User: The target is a DUF222 domain-containing protein from Nocardia, possibly a single domain of it: MEQARVAAERSLRVALEVLDRRRAVSQLDALADSSTVAAVRTLVRADLVPSRELGAAVLAVVHIVMVDERSAEICARYLRGSRRLALAARIERCGPRGWRLTALRIS

The starting design is an 89-residue minibinder: DLEELIEDVDEDDDEQLEKVLKYKAKLARRIRRLIRRMRRAIRRGDRRRARRYARRIRRIKRKVRRIIRKLKGKKNDVVKMFFLFLLEQ

In silico complex, binder last:
Amino acid sequence: MEQARVAAERSLRVALEVLDRRRAVSQLDALADSSTVAAVRTLVRADLVPSRELGAAVLAVVHIVMVDERSAEICARYLRGSRRLALAARIERCGPRGWRLTALRIS
Amino acid sequence: DLEELIEDVDEDDDEQLEKVLKYKAKLARRIRRLIRRMRRAIRRGDRRRARRYARRIRRIKRKVRRIIRKLKGKKNDVVKMFFLFLLEQ
Repeated sequence: MEQARVAAERSLRVALEVLDRRRAVSQLDALADSSTVAAVRTLVRADLVPSRELGAAVLAVVHIVMVDERSAEICARYLRGSRRLALAARIERCGPRGWRLTALRIS
Repeated sequence: DLEELIEDVDEDDDEQLEKVLKYKAKLARRIRRLIRRMRRAIRRGDRRRARRYARRIRRIKRKVRRIIRKLKGKKNDVVKMFFLFLLEQ
């Protein structure tokens, strides 16, 4: 659990910064699988990230539930200005190199 | 009865949200297991068994769609997002 939580919090912070164009999409390559990176890239390139005008995304509460020893489901809140928003994610342990986001959905 | 909890969940109540997340995780685990079994059956050429697993996956997804439909009233954006996520598997 604790390793998954640390990885989730780091990966989600980076993902939110990438969605805001404050980090390059390539900085997700070590933290997410290729399909998740591609989905984020599409949202950024097509300007489809919701509510960006409200301010930079700041990760807040992270709720995590282990599915098994190598997989967890995540719900988190993030803030843009005074607006409370949510995301859902999945993180999986992929081989010896640690945890990677394998799915992400933002609202 | 868990569906009733999901319909009336207070998204600001961490205990209720965790119960819903645990339920979602249980469904996710079941779908993942069925997908693995279905893929194995396809590799072995066992079309009957593969079709059986596919039907079970579809049955779970229909239940998820019912839950999402009941949440269209909008108070439960976070919970709705959980269950929309299951359909993407």

How does it sit on the target?

Advisor: Its second and fourth helices lie across the target's strands. On helix 2, Leu21 packs against target His63, Ile64, Val65, Glu73 and Cys75, while Lys24 and Arg32 form salt bridges with target Glu73 and Asp68. On helix 4, Val78, Met81 and Phe85 cover the target from Ala86 to Arg90 and around Arg105. All structures and effects here are computed, not measured, with each outcome resting on a model's assessment of the predicted interface. Each candidate is built on, and compared with, the best design so far, called the reference.

User: Does Asp12Trp with Lys24Asn weaken or strengthen binding?

Advisor: It greatly weakens predicted binding. In the reference, Asp12 pairs with target Arg77 and Arg84, and Lys24 with target Glu73. Removing both charges while adding a bulky ring may be too disruptive, but the candidate cannot be placed reliably, so its contacts are unknown.

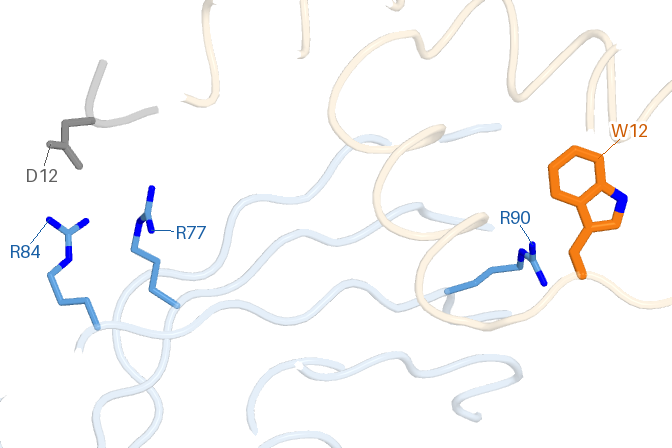
Asp12Trp, overlaid on the reference pose near target Arg77, Arg84 and Arg90, with the old side chain gray, the new one orange and target residues blue. Each close-up shows one of several predicted models, with close polar atoms joined by dashes; a bond that most other predictions lack is treated as absent in the text.

User: Is it correct to say that Asp14Thr with Ala25Arg outperforms the reference?

Advisor: No, it is predicted to underperform by a wide margin. Asp14 rests against target His63, and Ala25 against target Val65. A long, charged arginine may not fit where alanine meets valine, though no dependable pose emerges and either edit could be responsible.

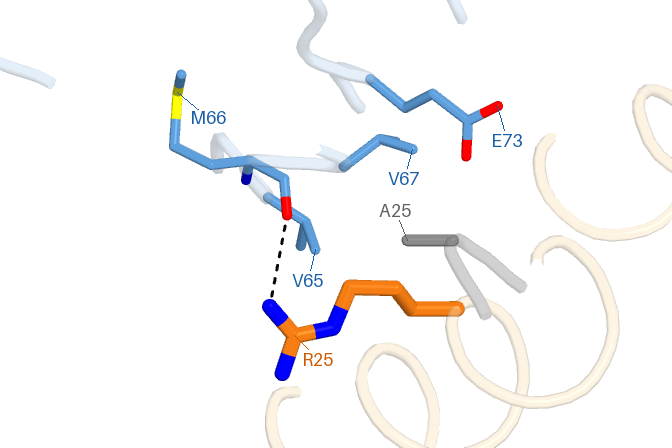
Ala25Arg beside target Val65, Met66, Val67 and Glu73.

User: Should Glu88Asp be considered a gain-of-binding edit?

Advisor: No, its predicted effect is neutral. Glu88, on helix 4, forms a salt bridge with target Arg105, whereas the shorter aspartate finds no lasting partner. That bridge appears dispensable.

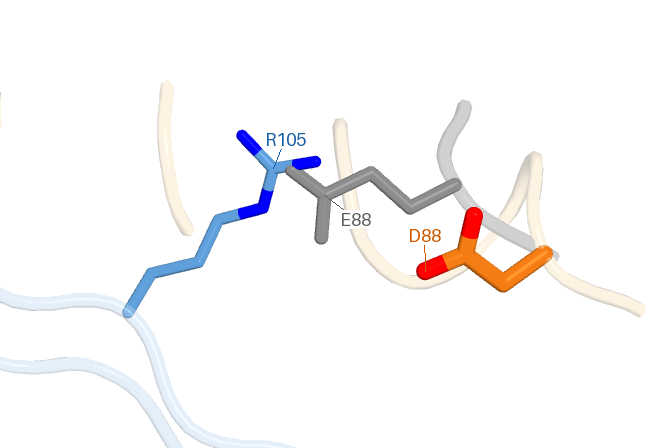
Glu88Asp with target Arg105.

User: Does Lys24Asn alone compromise recognition of the target?

Advisor: No, modelled recognition is essentially unaffected. The bridge to target Glu73 disappears, along with a few contacts elsewhere, at little apparent cost. This suggests that the first candidate suffers from Asp12Trp, alone or in combination. The starting design remains the reference.

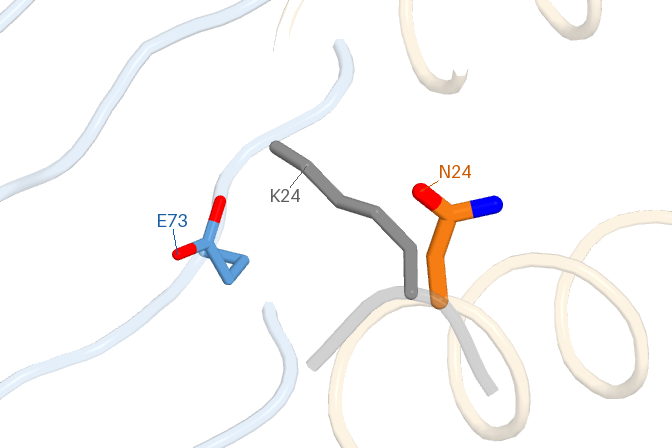
Lys24Asn with target Glu73.

User: Does Leu21His undermine what the reference already does well?

Advisor: No, it builds on it, with a large predicted gain. Histidine keeps leucine's packing against target His63, Glu73 and Cys75, trades Ile64 and Val65 for Ile74, and hydrogen-bonds to the backbone of Glu73. A ring that can both pack and satisfy a backbone polar group plausibly suits this strand better than a purely hydrophobic side chain. Nearby, binder Asp14 picks up target Arg77 as binder Asp12 loses its salt bridges. Leu21His is carried forward.

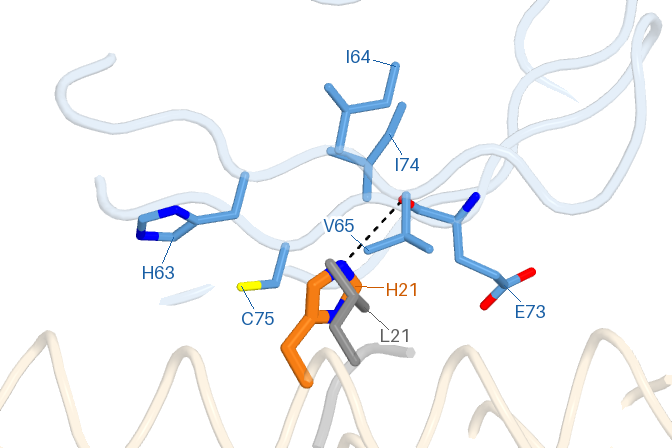
Leu21His among target His63, Val65, Glu73, Ile74 and Cys75.

User: Does Phe85Asn weaken or strengthen binding?

Advisor: Neither; predicted binding is steady, and the edit is not kept. Phe85 spreads over target Ala88 to Arg90 and Ala103 to Arg105. Asparagine retains the packing on Ala88 and hydrogen-bonds through its own backbone to Arg90. Binder Met81 and Leu84 also settle against target Ile106 and Arg105, which may offset the missing ring.

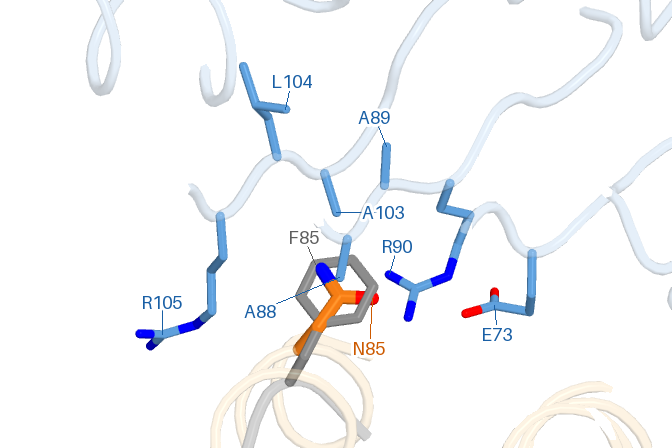
Phe85Asn near target Ala88, Arg90, Ala103 and Arg105.

User: Would it be correct to say that Val78Leu with Phe85Asn outperforms the reference?

Advisor: No, the pair is predicted to underperform. Leu78 touches target Ala86 just as valine does, and Asn85 swaps the ring's broad packing for contacts with target Arg90 and Arg105. Since Phe85Asn alone is neutral, suspicion falls on Val78Leu.

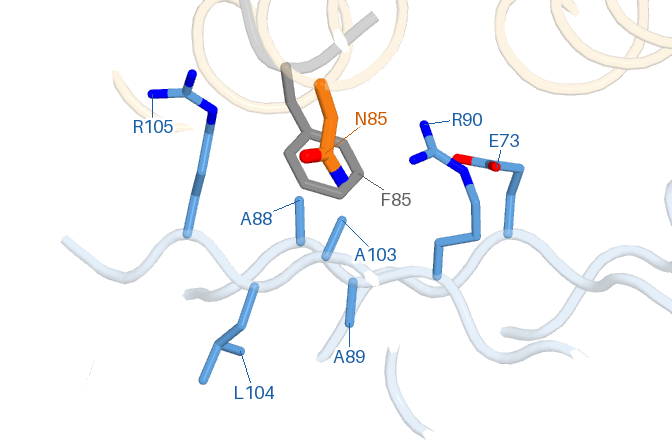
Phe85Asn facing target Ala88, Ala89, Arg90 and Arg105.

User: Should Met81Leu with Gln89Leu count as a gain-of-binding candidate?

Advisor: No, it is expected to lose binding. Leu81 keeps methionine's contacts with target Ala86, Leu87, Arg105 and Ser107 and adds Ala88, while the binder's last residue still lies against target Arg90. Farther off, binder Asp14 loses its bridge to target Arg77, and binder Asp12 gains one to target Arg84. These shifts do not clearly explain the loss or single out either edit.

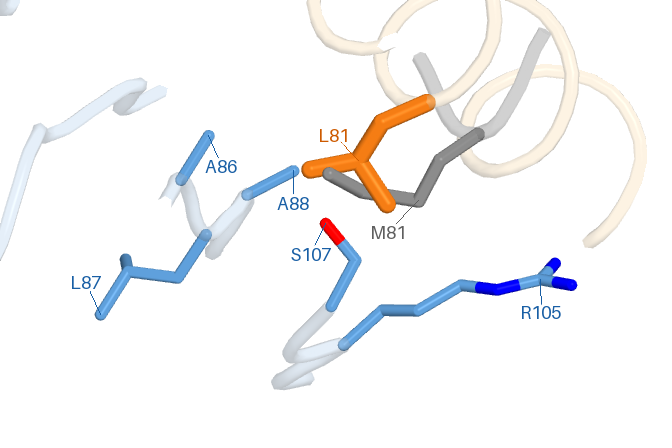
Met81Leu among target Ala86, Leu87, Ala88, Arg105 and Ser107.

User: Does Val78Leu by itself compromise recognition?

Advisor: Yes, predicted recognition suffers. Either side chain reaches target Ala86, but with leucine present, binder Met81 loses its own contact there. The larger residue may crowd this part of helix 4, which would also fit its result alongside Phe85Asn.

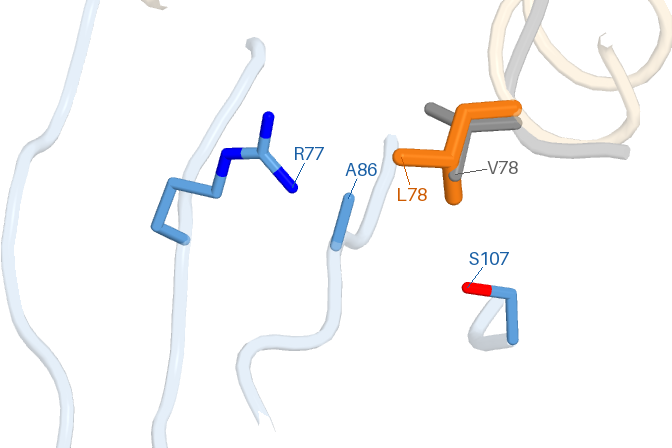
Val78Leu near target Arg77, Ala86 and Ser107.

User: Does Glu18Lys with Phe82Arg undermine the reference's strengths?

Advisor: Yes, predicted binding drops sharply. In the reference, Glu18 leans on target His63, and Phe82 covers target Cys75 and Ala88. Arginine would bring charge onto that nonpolar patch, and both edits make the binder more positive near an arginine-rich surface. Either explanation is tentative, because the edits come together and yield no trustworthy pose.

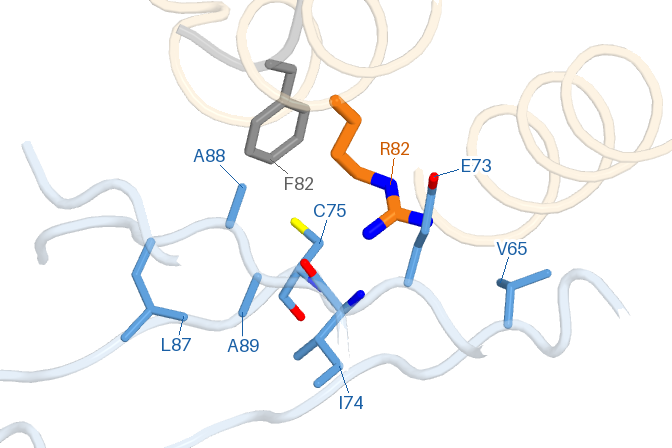
Phe82Arg near target Val65, Glu73, Cys75 and Ala88.

User: Is binding weaker or stronger with Leu86Val?

Advisor: Neither; it holds steady in the prediction. Leu86 only grazes target Arg90, and the smaller valine makes no consistent contact, so there seems little to lose here.

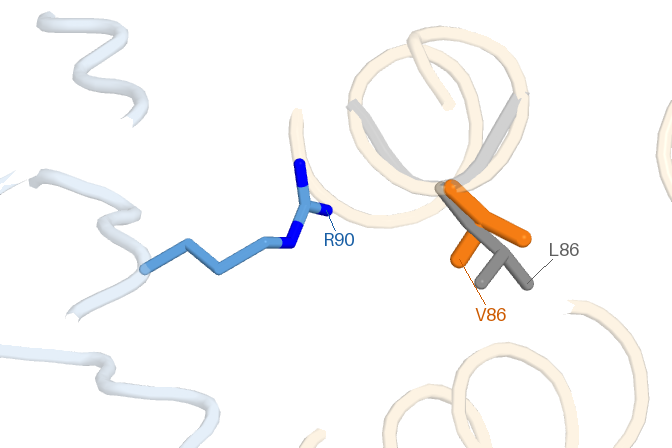
Leu86Val with target Arg90.

User: Is it fair to say that Asp14Glu with Lys24Gln outperforms the reference?

Advisor: No, computed performance is on par. Glu14 preserves the bridges to target Arg77 and Arg84 and adds a hydrogen bond to target His63. However, Gln24 only brushes target Glu73, and binder His21 loses its packing and hydrogen bond there. The gains and losses may cancel, so that hydrogen bond is probably not the whole reason for histidine's advantage.

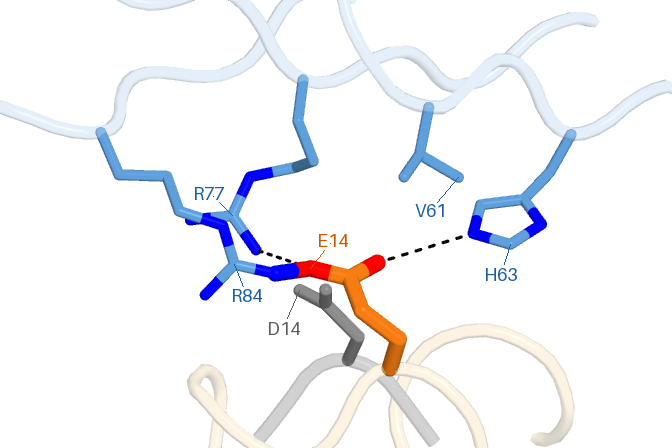
Asp14Glu with target His63, Arg77 and Arg84.

User: Should Leu17Phe with Arg36Glu be considered a gain in binding?

Advisor: No, the pair is predicted to be neutral. Leu17 hardly reaches target Arg77, whereas phenylalanine lies against target His63, Cys75, Ala76, Arg77 and Ala86. Farther along helix 2, reversing the charge of Arg36 removes its bridge to target Asp68. One edit may offset the other, or neither may matter much.

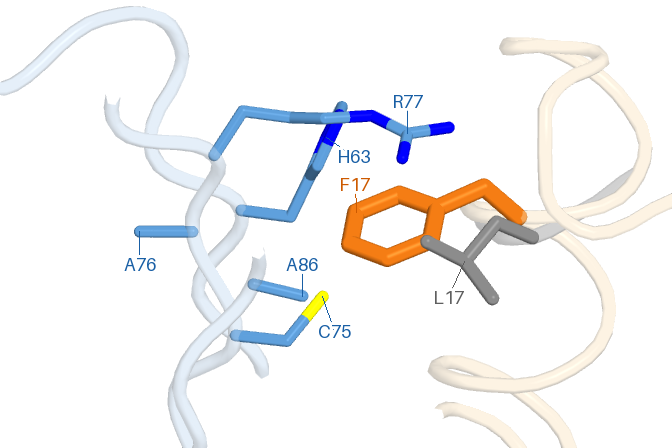
Leu17Phe among target His63, Cys75, Ala76, Arg77 and Ala86.

User: Does Phe82Tyr with Phe85Tyr compromise recognition?

Advisor: Yes, modelled recognition is compromised. Tyr82 keeps target Cys75 but loses Ala88, while Tyr85 gains hydrogen bonds to target Glu73 and the backbone of Ala89 but stops packing on Arg90 and Leu104. Binder Asp14 also loses its bridge to target Arg77. Hydroxyl groups must shed water to enter an interface, and the new bonds may not repay that cost.

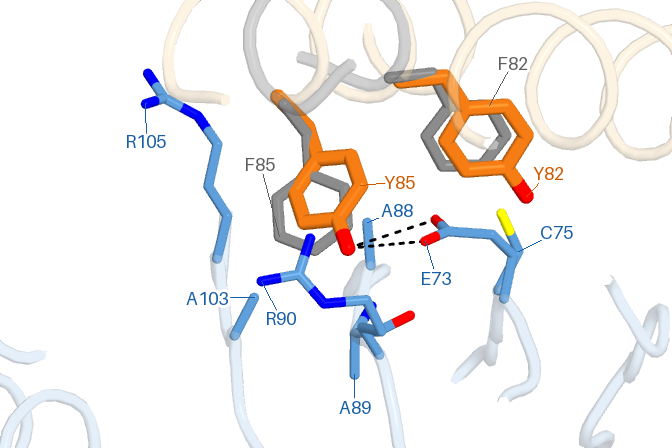
Phe82Tyr and Phe85Tyr with target Glu73, Cys75, Ala88, Ala89 and Arg105.

User: Does Asn76Lys with Phe85Asn undermine what the reference does well?

Advisor: No, it builds on it, improving predicted binding, and both edits are carried forward. In place of the ring's broad packing, Asn85 hydrogen-bonds to target Arg105 and the backbone of target Ala88, and through its own backbone to target Arg90. Binder position 76 lies in a loop and has no stable target contact before or after. Because Phe85Asn alone is neutral, Lys76 appears to contribute, perhaps indirectly, but the contacts do not show how.

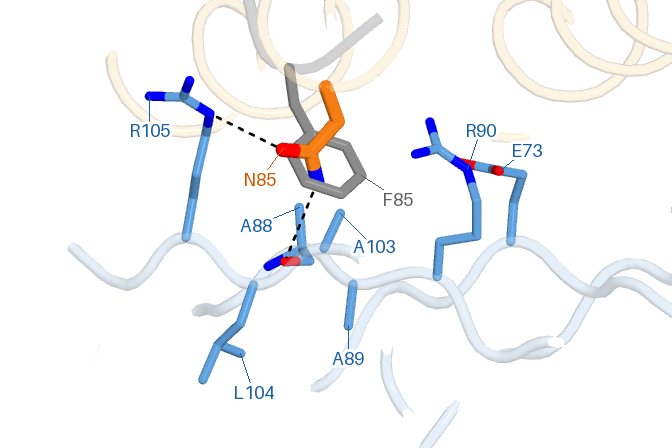
Phe85Asn alongside target Ala88, Arg90 and Arg105.

User: Does Met81Leu weaken or strengthen binding in this reference?

Advisor: It weakens predicted binding. Leucine retains methionine's partners and adds target Ala86 and Ala88, yet binder Phe82 loses its packing on Ala88, and binder His21 and Asn85 lose their hydrogen bonds to the target backbone. Branched leucine may seat the helices less well than flexible methionine, consistent with the loss when it accompanies Gln89Leu.

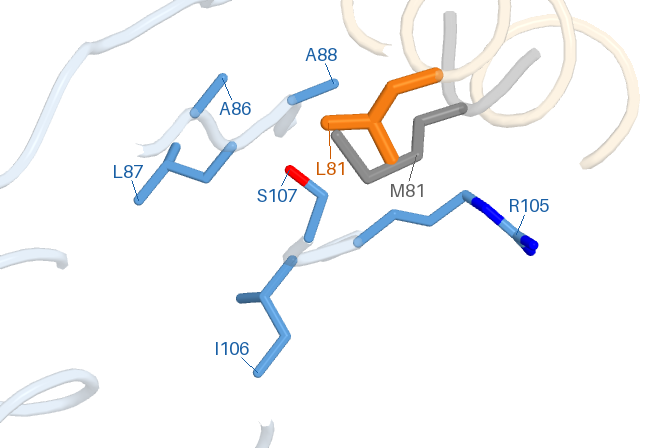
Met81Leu with target Ala86, Leu87, Ala88, Arg105, Ile106 and Ser107.

User: Which design comes out best overall?

Advisor: The one carrying Leu21His, Asn76Lys and Phe85Asn, which has a confidently modelled interface and is predicted to bind far better than the start: DLEELIEDVDEDDDEQLEKVHKYKAKLARRIRRLIRRMRRAIRRGDRRRARRYARRIRRIKRKVRRIIRKLKGKKKDVVKMFFLNLLEQ

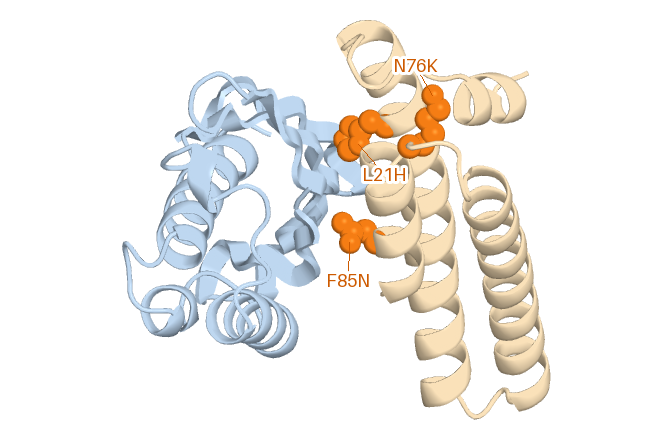
The final complex, with the target pale blue, the binder pale orange, and the Leu21His, Asn76Lys and Phe85Asn side chains as orange spheres.

User: What does this target want from a binder?

Advisor: The predictions favor two helices that combine close packing with hydrogen bonds to the target's strands. The clearest preference is for histidine over leucine at binder position 21, against target Glu73 to Cys75. On helix 4, they favor compact Val78 at target Ala86 and flexible Met81 by target Leu87 and Arg105, with Phe82 retained over target Cys75 and Ala88. Binder position 85 accepts phenylalanine or asparagine, with asparagine ahead when Lys76 accompanies it.

Complementary charges surround this core: binder Asp14 meets target Arg77 and Arg84, and binder Arg32 meets target Asp68 and Glu92. The salt bridges from binder Lys24 and Glu88 appear individually expendable.

The predictions argue against leucine at binder positions 78 and 81. Less certainly, since these appear only in paired edits, they disfavor tryptophan at 12, arginine at 25 or 82, and tyrosines at 82 and 85 together. Extra contacts at one position do not ensure better predicted binding, especially when other residues lose theirs.